User: The target is an archaeal Roadblock/LAMTOR2 domain-containing protein: MWVTIAQQKLRSLMEDVMIGCGRWIEAIIIVSKDGSPMAYSANIDLEPDYVAAATSSIAGVTSSVLELLDSRGFDGIDIRLKEDRYLLLRSYESHYVVALTKPTPQLRFVNLALDACLSSGNEDV

The starting nanobody, numbered sequentially along its chain, is: ELQLVESGGGLVQAGGSLTVSCAASGDTFGIPAMGWSRQAPGKERELVAEIVGTSITYYADTVKGRFTISRDNAKNTLYLQMNSLKPEDTAMYYCAALYYRKDQPYDHWGQGTQVTVSG

Predicted structure:
């Protein structure tokens, strides 16, 4: 029951992200650090279980590289894509958020959406 | 063309509450983000709060916990609920909207509404 209430809150947030940022965001997904998808919204068909697992792999490899370079954790990963698009990963406590942008996004507002998605995951811990 | 008109300003005692509103009219379809800025006499304009969609918000540190931004898309109206007001909140409050600019946060502004906190 409590999980159902949290799922409704996250679903509403995903809808609002696309209302506010849908002209800049192609897809956004919230992933638990155990590799499970929690919520997503996309203008494309995607497989949330596969994206969640891949996200965990990217985060894990990034952490391993940083340890080899005597560095500590990361708050995010920004990958610049062709056509001035971005794949943006953010990490906070027990969650990741991943966003794929459309070309030439308003990154300021995309980042506000990412922050809102990260904050909503605190109920899982 | 998009037009923004603020209202609801006035005189209020310190510790009191006030809500200012911003009515959007004209070409209001699909406004992704709106916000409030304020300017006190002799000071630069400062960002107070922003909203993306209807629930994704940002607040300046000076107003966190006291101010609440909200938006009613059905009425095309932006609100700022101000509680626990202080004399330093005295300023002209401006409504802003982002329309199409890539690298600018806002490209449409209202005329402002005055909020004066006495006391």
């Amino acid at each position: 029951m409590w999980v159902t209430i949290a799922q409704q809150k996250l679903r509403s947030l995903m809808e609002d992200v696309m209302i506010g940022c849908g002209r800049w965001i192609e897809a956004i997904i919230i992933v638990s650090k155990d590799g499970s998808p929690m919520a997503y919204s996309a203008n494309i068909d995607l497989e949330p279980d596969y994206v969640a697992a891949a996200t965990s792999s990217i985060a894990g490899v990034t952490s391993s590289v940083l340890e080899l370079l005597d560095s500590r954790g990361f708050d995010g990963i920004d990958i610049r894509l062709k056509e001035d698009r971005y794949l943006l990963l953010r990490s906070y406590e027990s969650h990741y958020v991943v966003a794929l942008t459309k070309p030439t996004p308003q990154l300021r507002f995309v980042n506000l959406a990412l922050d809102a998605c990260l904050s909503s995951g605190n109920e899982d811990v | 063309e998009l037009q923004l008109v603020e209202s609801g300003g006035g005189l209020v005692q310190a510790g009191g509450s006030l809500t200012v509103s911003c009515a959007a009219s004209g070409d209001t379809f699909g406004i992704p983000a709106m916000g409030w800025s304020r300017q006190a006499p002799g000071k630069e304009r400062e960002l107070v709060a922003e909203i993306v969609g209807t629930s994704i918000t940002y607040y300046a540190d000076t107003v966190k916990g006291r101010f609440t931004i909200s938006r009613d898309n059905a009425k095309n109206t932006l609100y700022l609920q101000m509680n626990s007001l202080k004399p330093e909140d005295t300023a002209m409050y401006y409504c802003a909207a982002l329309y199409y600019r890539k690298d600018q946060p806002y490209d449409h502004w209202g005329q402002g509404t005055q909020v004066t906190v006495s006391g």

Model: Every structure and binding outcome here is a computed prediction, with no measurement behind it.

User: What does P105Y do in the binder's CDR3?

Model: The starting design has no reliable placement on the target, so the partners of its Pro105 are unknown. The substitution is predicted to be tolerated, scoring about the same. The placement stays uncertain with tyrosine, and the start remains the running best.

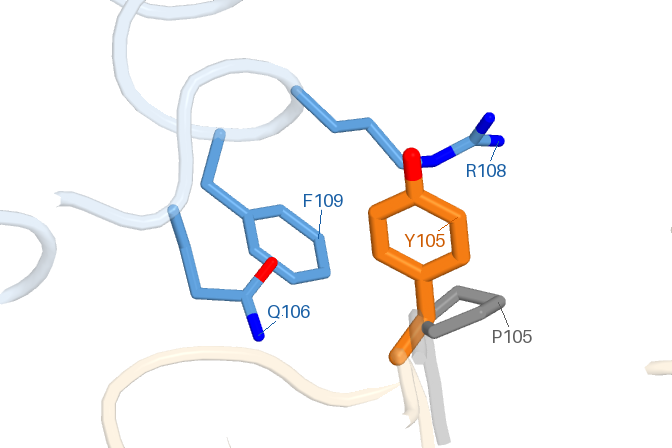
P105Y near target Gln106, Arg108 and Phe109, with the old side chain gray, the new one orange and target residues blue. Each close-up shows one of several predicted models, with close polar atoms joined by dashes; the text follows the consensus of the predictions, so the two can differ.

User: What about A33H in CDR1?

Model: Binder Ala33, like every residue of the start, has no dependable contacts. The variant scores below the running best. Histidine is larger and more polar, but with no settled pose the cause is unclear.

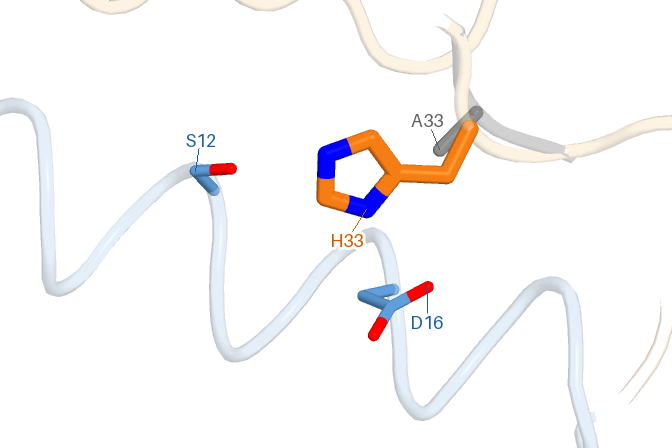
A33H with target Ser12 and Asp16.

User: And E50D in CDR2?

Model: Shortening binder Glu50 gives a predicted loss. Aspartate keeps the charge with less reach, which might matter, though the model is too uncertain to identify a partner.

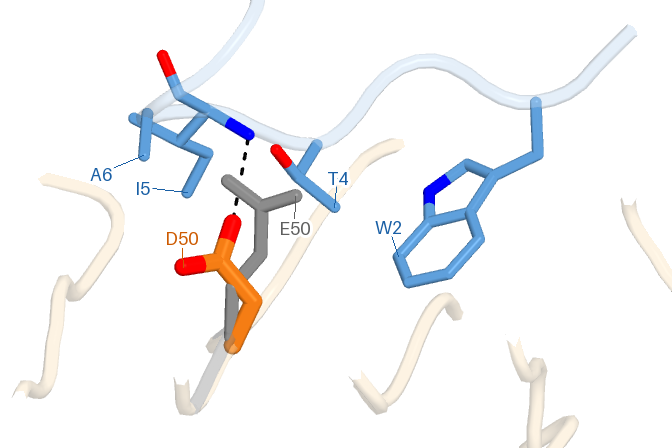
E50D with target Trp2, Thr4 and Ile5.

User: How does P32Y fare in CDR1?

Model: Predicted affinity falls, and the binder still lacks a clear site. Proline restricts the backbone, so replacing it may loosen the loop.

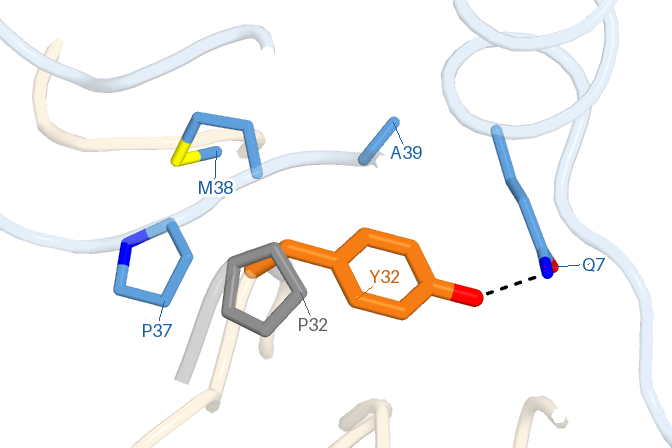
P32Y with target Gln7, Pro37 and Met38.

User: What happens with A33Y/K102Y?

Model: This puts tyrosines in CDR1 and CDR3, and it is predicted to be damaging. No trustworthy contacts emerge to show which ring is responsible.

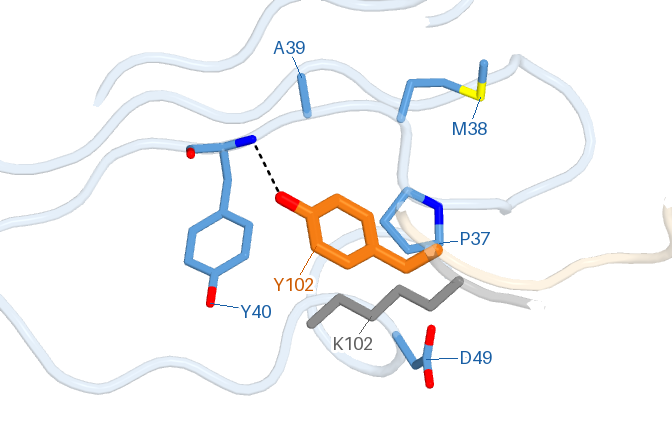
K102Y with target Met38, Tyr40 and Asp49.

User: And A33Y alone?

Model: It also scores below the start, with the pose unresolved. Since histidine and tyrosine each lose on their own, binder position 33 probably suits a small side chain.

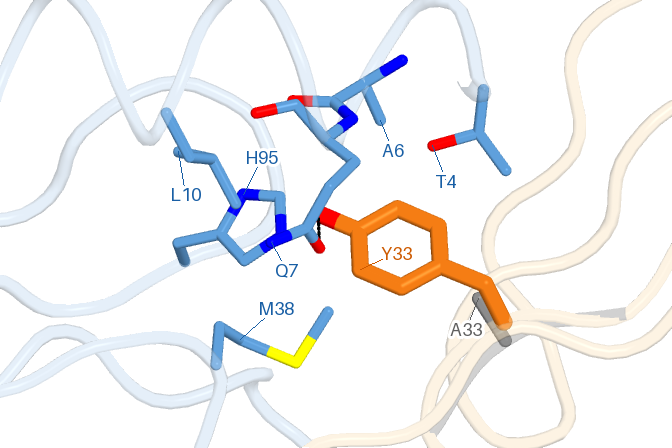
A33Y with target Gln7, Leu10 and Met38.

User: What does P32L/D103Q do?

Model: Removing the CDR1 proline along with a CDR3 negative charge brings a predicted loss. The modelled complex is too doubtful to explain it.

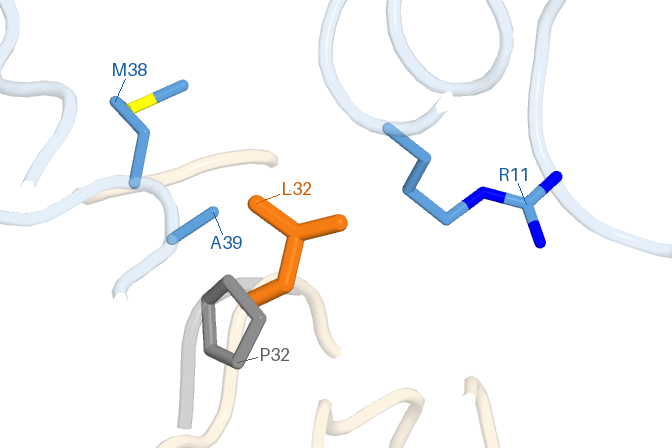
P32L with target Arg11, Met38 and Ala39.

User: How about V52F/L98Y?

Model: Aliphatic side chains in CDR2 and CDR3 become aromatic, and predicted affinity falls. The extra bulk may be hard to accommodate, but there is no credible pose to check that against.

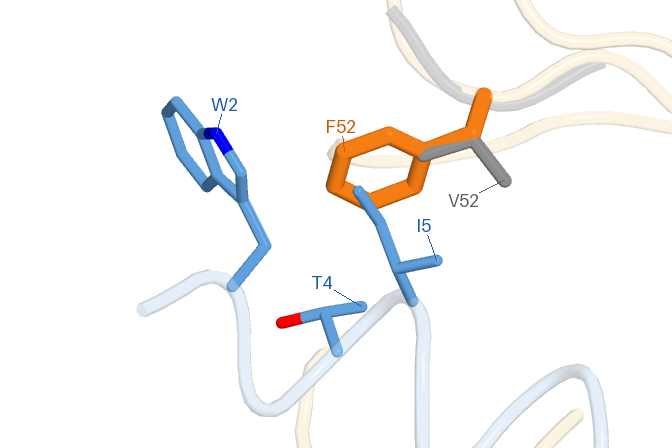
V52F with target Trp2, Thr4 and Ile5.

User: What comes of P32Y/Q104D?

Model: The pair scores below the running best and finds no definite site. P32Y already loses alone, so the effect of aspartate at binder position 104 is unclear.

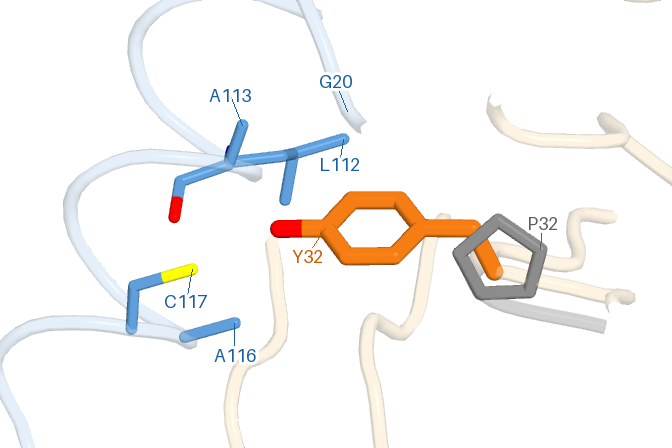
P32Y with target Gly20, Leu112 and Ala116.

User: And G53Y/S55N, both in CDR2?

Model: This trial is predicted to be damaging, again without a reliable placement. Glycine allows tight turns that tyrosine may resist, although the two substitutions cannot be separated.

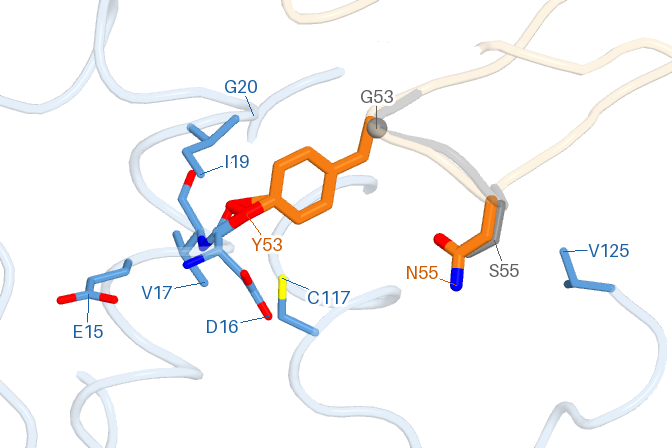
G53Y/S55N with target Asp16, Ile19 and Gly20.

User: What about P32Y/K102G?

Model: Predicted affinity falls, and the contacts remain unknown. Every variant replacing binder Pro32 has scored lower, which suggests keeping it. The start is still the running best.

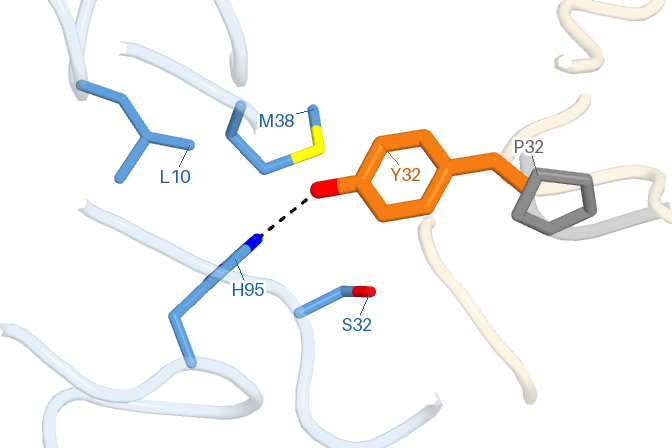
P32Y with target Leu10, Ser32 and Met38.

User: What does Y58N do in CDR2?

Model: Binder Tyr58 has no assignable partners. Predicted affinity rises, and this variant becomes the running best. The nanobody now takes a well-defined position, with its Asn58 resting against Leu112 on a target helix. As the only substitution, Y58N earns the credit. A plausible reading is that the tyrosine ring is too bulky here, and the smaller asparagine lets CDR2 settle onto the helix.

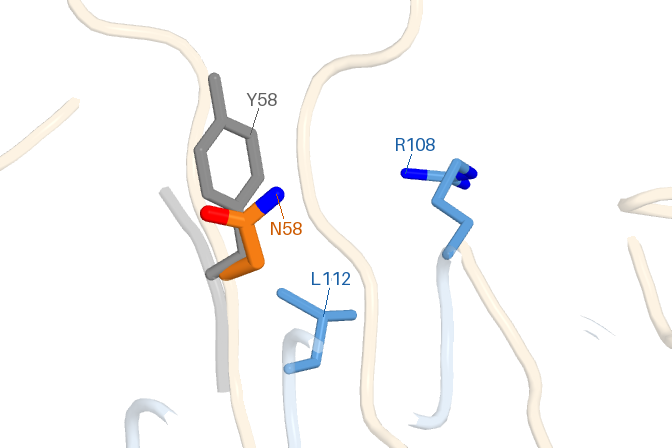
Y58N with target Arg108 and Leu112.

User: With Y58N carried forward, what does T54N/I56E do?

Model: Binder Thr54 hydrogen bonds to target Asp16, including through the backbone. Binder Ile56 lies among target Leu13, Val17, Leu112, Ala113 and Ala116. The variant scores far below the running best and loses its defined pose. The likeliest cause is glutamate entering that nonpolar helical patch, where it would shed water without finding a compensating charge, though this trial changes both residues at once.

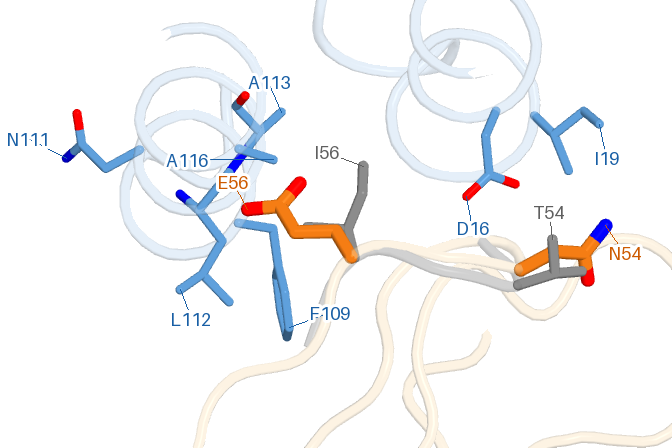
T54N/I56E with target Asp16, Leu112, Ala113 and Ala116.

User: How does G53F/Y99F fare?

Model: Binder Gly53 just grazes target Asp16, Ile19 and Gly20, while Tyr99 in CDR3 makes a backbone hydrogen bond to target Arg23. There is a large predicted loss, and the binder can no longer be placed reliably. Phenylalanine at 99 could in principle keep a backbone bond, so suspicion falls more on position 53, where a ring may crowd the target helix.

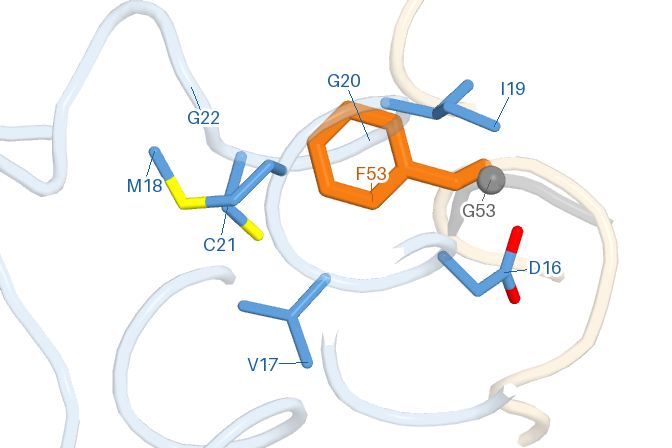
G53F with target Asp16, Ile19 and Gly20.

User: What about K102D/Q104I in CDR3?

Model: Binder Lys102 only brushes target Trp24 and Gln106, and binder Gln104 has a backbone hydrogen bond to that same Gln106. The pair is predicted to be advantageous and joins Y58N in the running best. Binder Asp102 now hydrogen bonds to target Trp24, while binder Ile104 keeps the backbone bond. Aspartate can accept a hydrogen bond from the indole NH, which lysine cannot, and its charge may better suit a target loop carrying Arg23. That points to K102D, but neither substitution is tested alone.

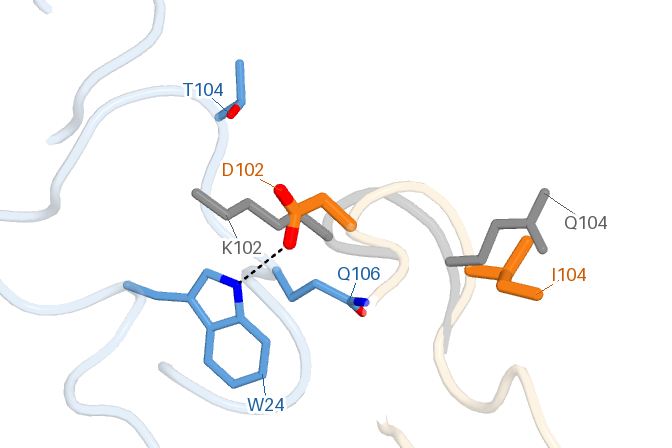
K102D/Q104I with target Trp24, Thr104 and Gln106.

User: From there, what does S55H/L98Y do?

Model: Binder Ser55 hydrogen bonds to target Asp16 through backbone and side chain, and binder Leu98 sits against target Trp24 and Phe109. Predicted affinity falls steeply, leaving no dependable pose. Histidine may not reproduce serine's short-range bond, and tyrosine may overfill the space beside the two target rings. Either could account for the loss.

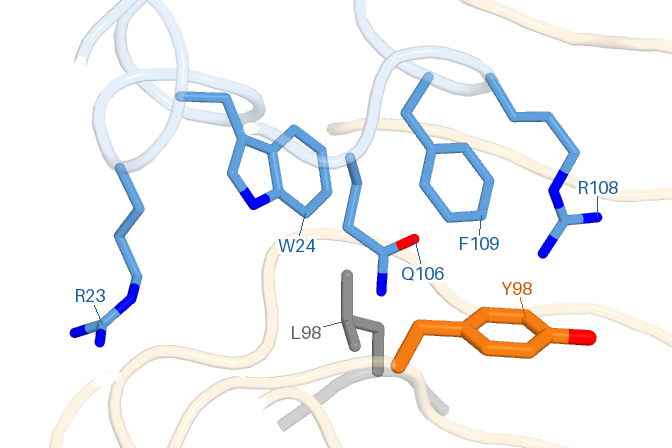
L98Y with target Arg23, Trp24 and Phe109.

User: And G53Q/D102F?

Model: Binder Gly53 lies in light contact with target Asp16, Ile19 and Gly20, and binder Asp102 holds its hydrogen bond to target Trp24. This trial is predicted to be severely damaging, so the running best stands. New contacts cannot be trusted, but a phenylalanine side chain cannot keep aspartate's bond, and glutamine may crowd the helix. All the Gly53 replacements come in losing pairs, which suggests a need for glycine without proving it.

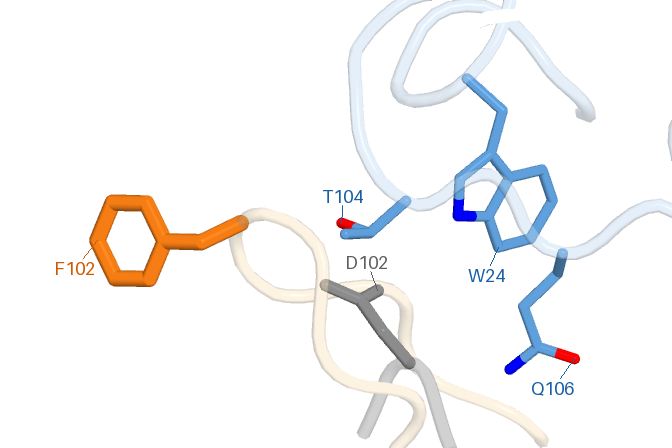
D102F with target Trp24, Thr104 and Gln106.

User: What happens with T54N/L98N?

Model: Binder Thr54 hydrogen bonds to target Asp16, and binder Leu98 leans on target Trp24 and Phe109. The result is a large predicted gain and a new running best. Binder Asn54 preserves the bonds to Asp16. Binder Asn98 still contacts both rings and adds a hydrogen bond to target Arg23.

Other binder residues adjust too. Pro32 shifts from target Gly20 to Trp24, Val52 gains contact with target Leu112, and Arg101 forms a backbone hydrogen bond to target Arg23.

Asparagine at 98 probably suits a spot that is partly aromatic and partly polar, offering an amide without added bulk, although the gain belongs to the pair. The presence of T54N here also strengthens the suspicion that I56E drives the earlier T54N/I56E loss.

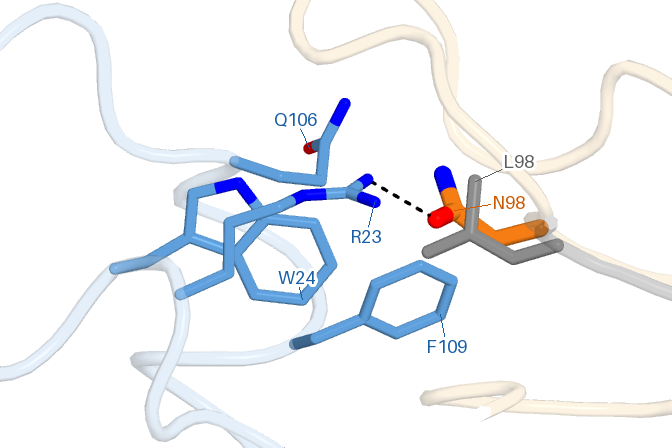
L98N with target Arg23, Trp24 and Phe109.

User: Which design ranks highest overall?

Model: The one carrying T54N/Y58N/L98N/K102D/Q104I scores far above the start and has a confidently predicted interface. Its sequence is: ELQLVESGGGLVQAGGSLTVSCAASGDTFGIPAMGWSRQAPGKERELVAEIVGNSITNYADTVKGRFTISRDNAKNTLYLQMNSLKPEDTAMYYCAANYYRDDIPYDHWGQGTQVTVSG

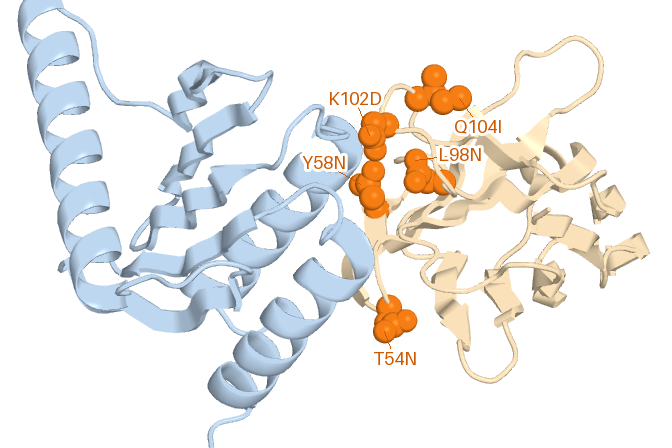
The whole final complex, with the target pale blue, the binder pale orange and side chains that differ from the start as orange spheres.

User: What does this target want from a binder?

Model: Against the target's helices, the predictions favor a CDR2 that combines nonpolar packing with short polar side chains. Binder Ile56 covers the patch around target Leu13, Val17 and Leu112, while binder Val52 meets target Gly20, Phe109 and Leu112. Binder Asn54 and Ser55 hydrogen bond to target Asp16. Binder Glu50 forms a salt bridge with target Arg108, where glutamate's length may help. At binder position 58, compact asparagine is favored over tyrosine.

At the target's loops, they favor hydrogen bonding from CDR3. Binder Asn98 bonds to target Arg23, as do binder Tyr99 and Arg101 through backbone bonds. In the final model, binder Asp102 makes a salt bridge with target Arg23 and a hydrogen bond to Trp24, and it joins binder Ile104 in backbone bonds to target Gln106. Target Phe109 is also covered by binder Ala33, Asn98, Pro105 and Tyr106.

The predictions argue most directly against a large residue at binder position 33, replacing Pro32 or shortening Glu50. With less certainty, because the evidence comes from paired substitutions, they disfavor charge at binder position 56, bulk in place of Gly53, and aromatic rings at 52, 55, 98 or 102.